The binder, an antibody Fv, covers a surface of the bacterial toxin HicA that runs from its N-terminal helices across neighbouring strands and loops to its C-terminus. All structures and binding outcomes here are computed predictions, not measurements.

Target sequence: MGKKEKILEQARRNPQGLSFDDFESLLLLCRWELKRQRGSHRFWYSPNKYRISIQPMKDGKAKAYQVKQFLETYDRENG

Starting Fv: VH: QVQLQQSGAELVRPGTSVKVSCKASGYTFTRYSMEWIKQRPGQGLEWIGVISPNDGGANYNEKFRVKATLTADKSSSTAYMQLSSLTSDDSAVYFCARGWLDYWGQGTLVTVSA VL: DIVMTQAAPSVPVTPGESVSISCRSSKSFVDEDGNALLFWFLQRPGQSPQVLIYRASTRYSGVPDRFSGSGSGTAFTLRISRVEAEDVGVYYCMQGVEDPYTFGSGTRLEIK

Predicted structure:
Amino acid sequence: MGKKEKILEQARRNPQGLSFDDFESLLLLCRWELKRQRGSHRFWYSPNKYRISIQPMKDGKAKAYQVKQFLETYDRENG
Amino acid sequence: QVQLQQSGAELVRPGTSVKVSCKASGYTFTRYSMEWIKQRPGQGLEWIGVISPNDGGANYNEKFRVKATLTADKSSSTAYMQLSSLTSDDSAVYFCARGWLDYWGQGTLVTVSA
Amino acid sequence: DIVMTQAAPSVPVTPGESVSISCRSSKSFVDEDGNALLFWFLQRPGQSPQVLIYRASTRYSGVPDRFSGSGSGTAFTLRISRVEAEDVGVYYCMQGVEDPYTFGSGTRLEIK
């Protein structure tokens, strides 16, 4: 099981526990593109050009609802 | 103006290792993953793996999991692939390509000869 | 691993004719409106591959409109209208749905 699959499994099981850095590593390993940053918001585009806006929590974790938004898009595009 | 410049051809002996480099320019290195692809002469293309340049996390084709090690250096915008325990089956052209496979390096010929 | 099959290893063509190159996958892709993560590449002699089509039917920037992709499920087609001499090379399909990414074996387009 590679790094992408390990982070995906963690994201599905416990999106609140996923670090922001791991979330962005997952996006890169899924071939999403970071197009723009405005303040704390980072705008990522999927291979099919869906955009999500993400930002870290103060504790360095990803926001669970943003991880879930990613998972919905990922499952739609890769199913 | 995106460019991926790979290191030069390698002529190496069986049982040794080789490290191929891929220097990126014309875009922000950390905004895209980097892929590595093998092409044997007159043969098709095989995906080796992908690396996240932010943290060095990598995903490998199981066929290459022991053979290849992918790394990246953010400060020089350079990705690397090391091939270990070389055999004649490793003789090929190796490409790096940006995560959408929209830009490819020029290829690095590795020849393993006794 | 998803197996990508290009049944024709070569296709001879007369300049000005149209040609289709087929690719079949071992797994059905979700691809309503051509959104499957299926790619077509051209490798000209002595060059690196270049992307022509992504998402099954979307031309990459700068690719002439005589190249078109279509297909769904397990069957995909690259069509080249009015073939030109510069189109000579090997055409590969690739799936980007899951790791490992896998390529078809290639179809060489040859003049005559």
């Amino acid at each position: 099981m590679g790094k992408k699959e390990k982070i995906l499994e963690q994201a599905r099981r416990n999106p609140q526990g996923l670090s922001f850095d791991d979330f962005e590593s997952l996006l890169l390993l899924c071939r999403w593109e970071l197009k723009r940053q405005r303040g704390s918001h980072r705008f990522w585009y999927s291979p099919n050009k869906y955009r999500i806006s993400i930002q870290p929590m103060k504790d360095g974790k990803a926001k669970a609802y943003q991880v879930k938004q990613f998972l919905e898009t990922y499952d739609r595009e890769n199913g | 103006q995106v460019q991926l410049q790979q290191s030069g051809a390698e002529l190496v002996r069986p049982g040794t290792s080789v490290k191929v480099s891929c220097k990126a320019s014309g875009y922000t290195f950390t905004r895209y993953s980097m892929e590595w692809i093998k092409q044997r002469p007159g043969q098709g293309l095989e995906w080796i793996g992908v690396i996240s340049p932010n943290d060095g996390g990598a995903n490998y084709n199981e066929k290459f999991r022991v053979k290849a090690t992918l790394t990246a250096d953010k400060s020089s915008s350079t990705a690397y692939m090391q091939l270990s325990s070389l055999t004649s089956d490793d003789s090929a052209v190796y490409f790096c390509a940006r995560g959408w496979l929209d830009y490819w390096g020029q290829g690095t010929l590795v020849t393993v000869s006794a | 691993d998803i197996v990508m099959t290009q049944a024709a290893p070569s296709v001879p063509v007369t300049p000005g004719e149209s040609v289709s190159i087929s690719c079949r996958s071992s797994k059905s892709f979700v691809d309503e409106d051509g959104n499957a993560l299926l790619f077509w590449f051209l490798q000209r002699p002595g060059q690196s591959p270049q992307v022509l089509i992504y998402r099954a039917s979307t031309r990459y920037s700068g690719v002439p409109d005589r190249f078109s992709g279509s297909g769904s499920g397990t069957a995909f087609t690259l069509r080249i209208s009015r073939v030109e001499a510069e189109d000579v090379g090997v055409y590969y399909c690739m799936q980007g749905v899951e790791d490992p990414y896998t390529f078809g074996s290639g179809t060489r387009l040859e003049i005559k």

Numbering is sequential along each chain. Each step modifies the template, meaning the best design so far.

## Step 1: heavy-chain Y32→E

Y32, in CDR-H1, lies against target E33 and hydrogen-bonds to it. Y32→E, compared with the template, is predicted to reduce affinity sharply and is dropped. The pose shifts: the glutamate only grazes target Q69, and light-chain L37 meets target N48. Repulsion from target E33 is a likely cause.

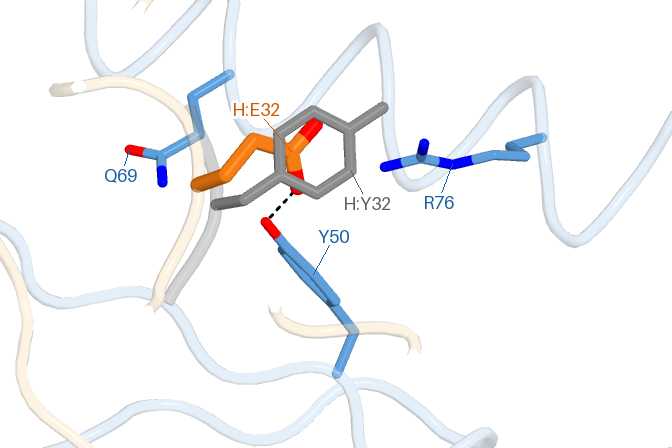
Heavy-chain Y32→E, with the old binder overlaid on the new pose, showing the old side chain in gray, the new in orange, and target Y50, Q69 and R76 in blue. The close-ups each come from a single predicted structure, whose polar contacts are dashed; some don't hold up in repeat predictions, and the text doesn't count them.

## Step 2: heavy-chain R31→T

This CDR-H1 arginine rests on target L34 and hydrogen-bonds to the target K35 backbone. The R31→T variant roughly keeps its predicted affinity, and the template stands. Threonine touches L34 and bonds with it backbone to backbone, while light-chain D31 gains a hydrogen bond to target N48. The bond to K35 appears dispensable.

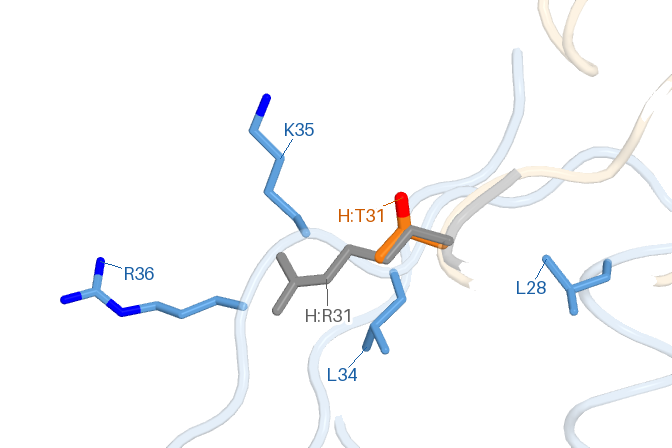
Heavy-chain R31→T beside target L34, K35 and R36.

## Step 3: heavy-chain S33→Y

S33 hydrogen-bonds to the backbone of target L28. If the binder takes on S33→Y, its engagement will likely be severely impaired, so serine stays. The variant cannot be placed reliably, leaving its contacts unknown. The ring may be too large to fit against this helix.

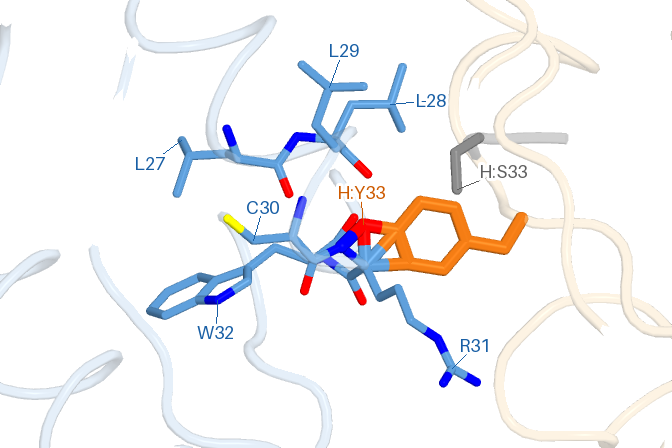
Heavy-chain S33→Y with target L28, L29 and R31.

## Step 4: heavy-chain D55→N

D55, in CDR-H2, forms a salt bridge with target K3 and a hydrogen bond with target S25, but sits near the target's acidic D22. Modelled binding by the D55→N variant resembles that of the template, which is retained. Asparagine keeps the S25 bond and nearby packing increases, though heavy-chain S33 loses its bond to target L28. Removing the charge may cancel an attraction and a repulsion together.

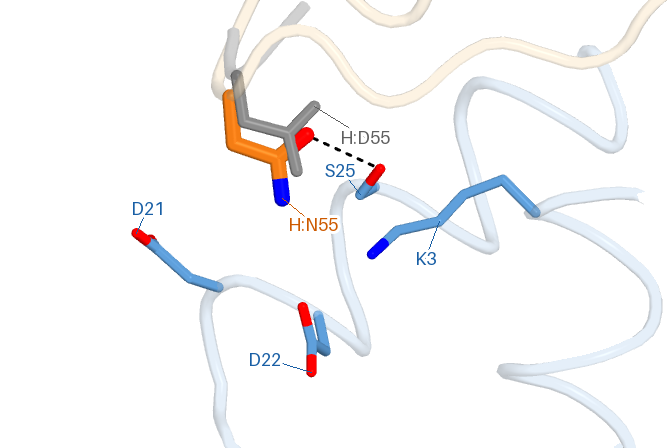
Heavy-chain D55→N among target K3, D22 and S25.

## Step 5: heavy-chain S52→A

S52 sits against target L28 and L29. Swapped into the template, S52→A boosts predicted binding and is carried forward. Alanine touches the same leucines, and this hydrophobic patch probably prefers a methyl group to a hydroxyl that is costly to bury.

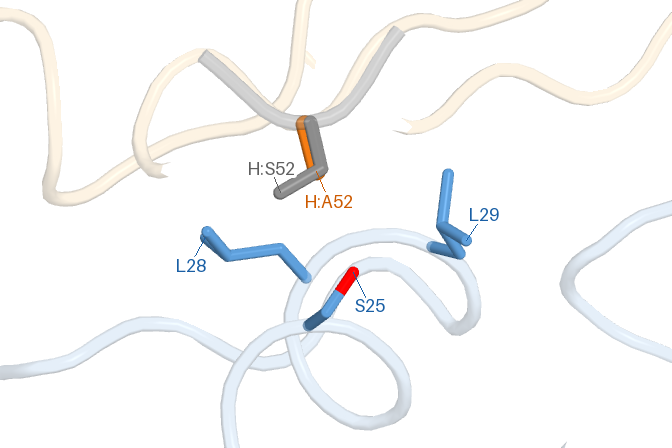
Heavy-chain S52→A facing target S25, L28 and L29.

## Step 6: heavy-chain Y32→S

The tyrosine leans on target E33 and hydrogen-bonds to it. With Y32→S, affinity will probably increase, and this variant becomes the template. Serine only brushes target L28 and E33, but heavy-chain R98 now forms a salt bridge with E33, and heavy-chain W100 also reaches it. Heavy-chain R31 gains a backbone bond to target L34. Removing the rigid ring seems to give CDR-H3 access to the glutamate.

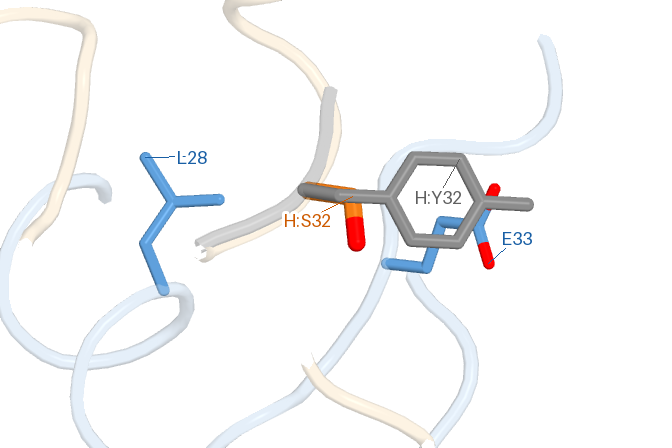
Heavy-chain Y32→S near target L28 and E33.

## Step 7: heavy-chain G57→S + light-chain D31→E

G57 scarcely reaches target K3 and L29, while D31 hydrogen-bonds to target N48 and touches target R76. The pair, compared with the template, is predicted to enhance affinity, and both substitutions are kept. Serine lies against K3, whereas the glutamate finds no lasting partner. Heavy-chain N54 gains a hydrogen bond to target S25, and heavy-chain D55 loses its bridge to K3. Neither substitution is tested alone, so the credit cannot be divided.

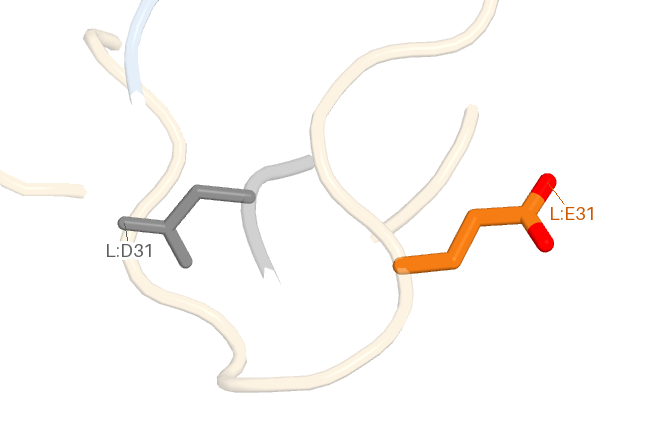
Light-chain D31→E, with the old binder overlaid on the new pose and no target residue near enough to draw.

## Step 8: heavy-chain A52→V

A52 nestles against target L28 and L29. The A52→V variant loses much of its predicted affinity and is discarded. Valine still touches both leucines, but heavy-chain N54 loses its contacts with target S25 and L28. Although hydrophobic, the branched side chain probably pushes its own loop off the helix.

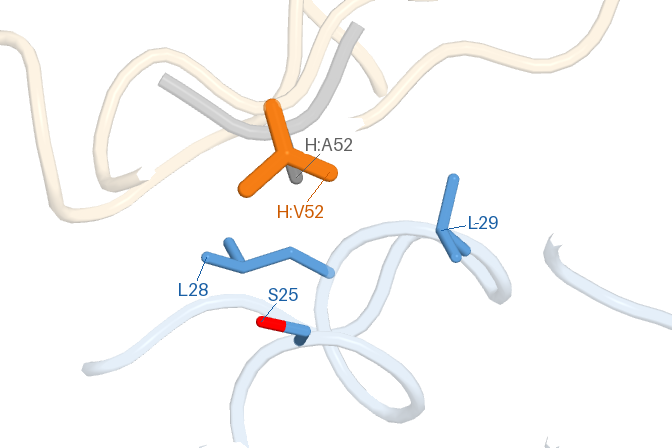
Heavy-chain A52→V facing target S25, L28 and L29.

## Step 9: heavy-chain S33→T

The serine hydrogen-bonds to the target L28 backbone. If the binder takes on S33→T, engagement will likely be greatly impaired, so the template is unchanged. Threonine touches L28 without that bond. Heavy-chain S32 and W100 lose contacts with target E33, and heavy-chain R31 loses its backbone bond to target L34. Together with the tyrosine result, this suggests that even an extra methyl group crowds the site.

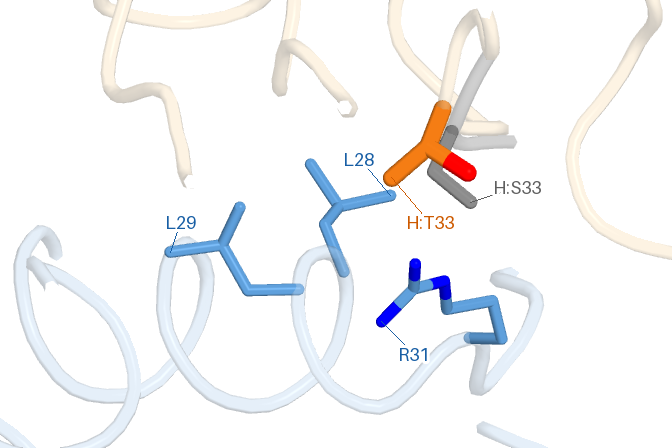
Heavy-chain S33→T beside target L28, L29 and R31.

## Step 10: heavy-chain A52→L + light-chain N35→L

A52 contacts target L28 and L29, and the backbone of N35 hydrogen-bonds to target N48. Computed binding by the double variant trails far behind that of the template, and neither substitution is kept. No dependable pose emerges. Crowding at position 52 would agree with the valine result, but the light-chain substitution may also contribute.

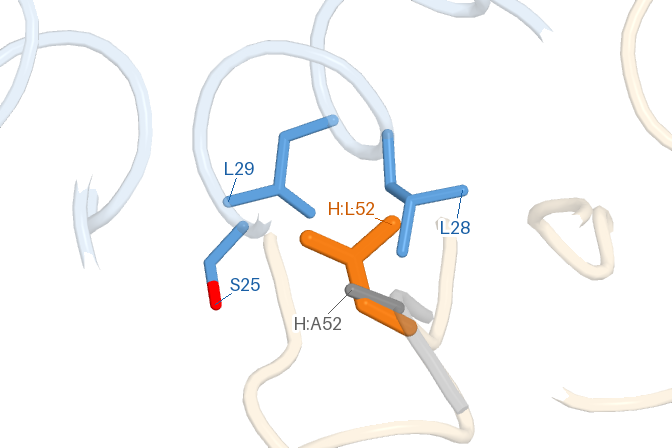
Heavy-chain A52→L, overlaid on the earlier design's pose, with target S25, L28 and L29.

## Step 11: heavy-chain N59→L

N59 engages the target's N-terminus, touching G2 and K4 and hydrogen-bonding to E5 and the backbone of K3 and K4. Swapped into the template, N59→L strongly impairs predicted binding and is rejected. Leucine retains only contact with K4. Heavy-chain S57 gains a hydrogen bond to K3, while light-chain V97 loses its packing against target N78. Leucine is similar in size to asparagine, so the missing amide is the likely problem.

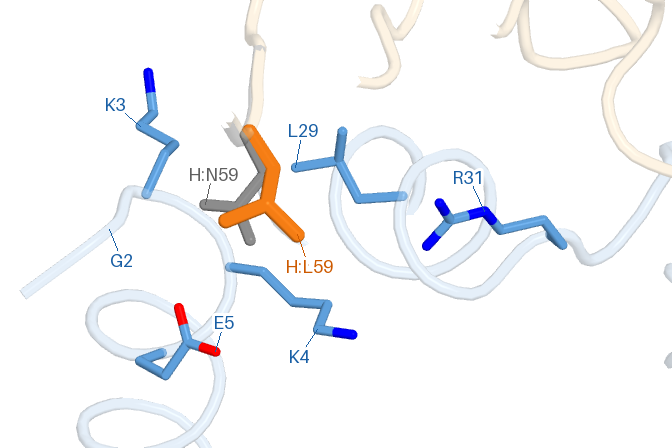
Heavy-chain N59→L alongside target G2, K3, K4 and E5.

## Step 12: heavy-chain V50→L

V50 lies against target R31. With V50→L, affinity will probably decrease, so valine stays. Leucine additionally reaches target L29. Heavy-chain E35 and W47 close in on target R31, but heavy-chain W100 no longer rests against it, and heavy-chain S32 trades its hydrogen bond to target E33 for simple contact. The added bulk may disturb the fit around the arginine.

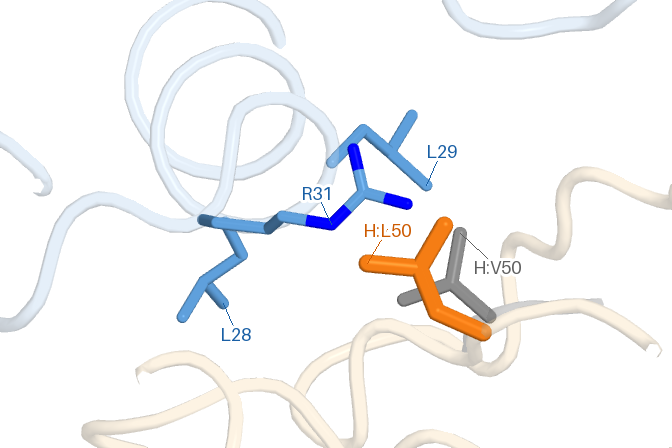
Heavy-chain V50→L near target L28, L29 and R31.

## Step 13: heavy-chain A58→W

A58 makes only glancing contact with target K3 and L29. A58→W, compared with the template, is predicted to reduce affinity greatly and is dropped. Tryptophan meets target G2 and bonds backbone to backbone with K3. However, heavy-chain N59 loses its G2 contact and K3 bond, and heavy-chain S33 loses its bond to target L28. The large ring seems to displace more useful interactions than it adds.

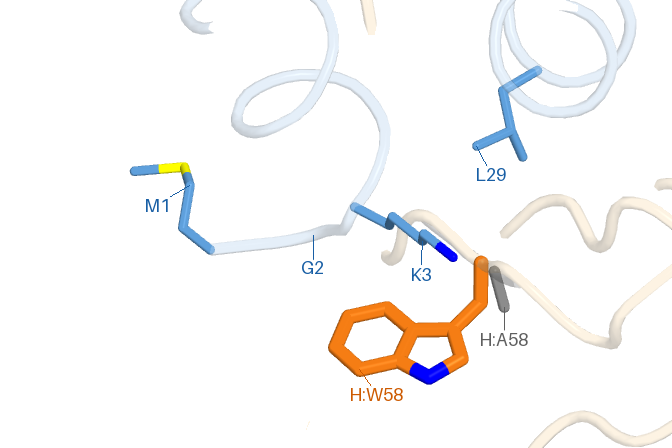
Heavy-chain A58→W with target M1, G2, K3 and L29.

## Step 14: heavy-chain S32→R

In the current template, S32 hydrogen-bonds to target E33. The S32→R variant keeps about the same predicted affinity and is not adopted. Arginine lies against E33 and forms a salt bridge with it, but heavy-chain W100 loses contact with E33, and light-chain N35 loses its bond to target N48. The gain and losses plausibly cancel.

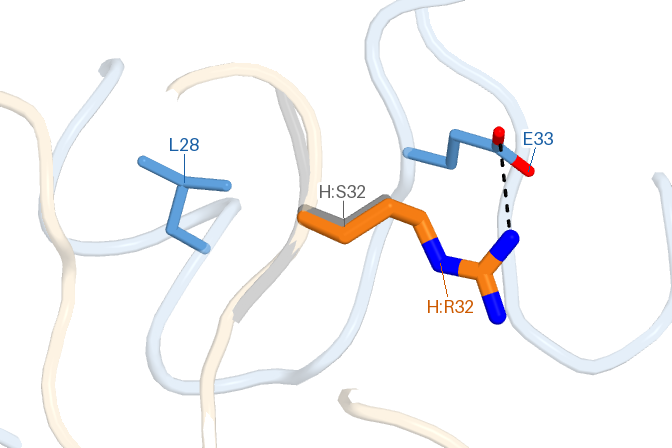
Heavy-chain S32→R near target L28 and E33.

## Step 15: heavy-chain R31→L

The arginine touches target L34, shares a backbone hydrogen bond with it, and bonds to the target K35 backbone. If the binder takes on R31→L, engagement will likely be impaired, so arginine stays. Leucine preserves the L34 contacts, but the K35 bond goes, as does the bond from heavy-chain S32 to target E33. Threonine gives up the K35 bond without penalty on an earlier template, so lost polarity or the disturbance at E33 may matter more.

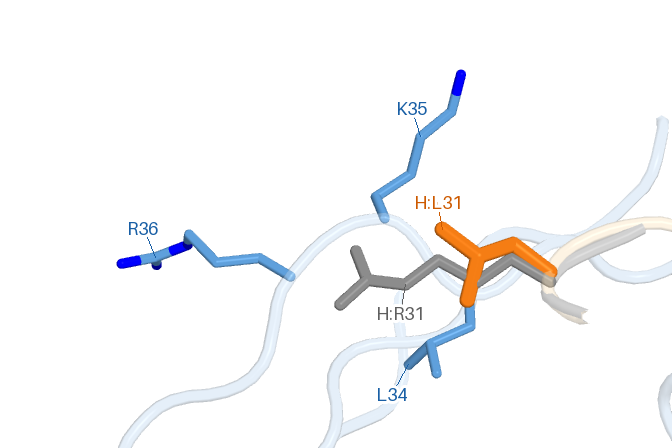
Heavy-chain R31→L beside target L34, K35 and R36.

## The resulting design

The best design carries heavy-chain Y32→S + S52→A + G57→S with light-chain D31→E. It is predicted to bind far better than the starting Fv, and its interface is modelled with confidence.

Final Fv: VH: QVQLQQSGAELVRPGTSVKVSCKASGYTFTRSSMEWIKQRPGQGLEWIGVIAPNDGSANYNEKFRVKATLTADKSSSTAYMQLSSLTSDDSAVYFCARGWLDYWGQGTLVTVSA VL: DIVMTQAAPSVPVTPGESVSISCRSSKSFVEEDGNALLFWFLQRPGQSPQVLIYRASTRYSGVPDRFSGSGSGTAFTLRISRVEAEDVGVYYCMQGVEDPYTFGSGTRLEIK

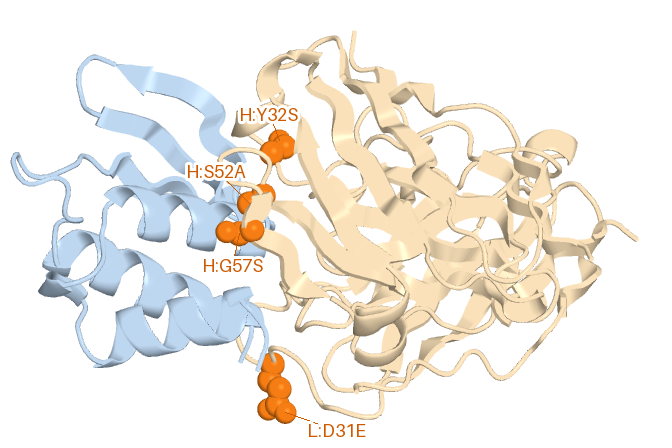
The final complex, with HicA in pale blue, the Fv in pale orange, and side chains that differ from the start as orange spheres.

## What HicA wants from a binder

The predictions favor a binder that surrounds target R31 with acids at heavy-chain E35 and light-chain D99, aromatics at heavy-chain W100 and light-chain Y101, and a compact heavy-chain V50. Light-chain N35, R55 and V97 add hydrogen bonds around target N48 and N78. Of these positions, only V50 is tested alone, so the others' roles are inferred from contacts.

Against target L28 and L29, the predictions favor small heavy-chain residues: alanine at 52 and a hydrogen-bonding serine at 33. The target's N-terminus suits the amide of heavy-chain N59. Target E33 suits serine or arginine at heavy-chain 32, with heavy-chain R98 supplying a salt bridge. Heavy-chain 31 tolerates threonine, and 55 tolerates asparagine.

On the heavy chain, the predictions disfavor an acid at 32, leucine at 31 or 59, and added bulk at 33, 50, 52 or 58, even where the larger residue makes new contacts.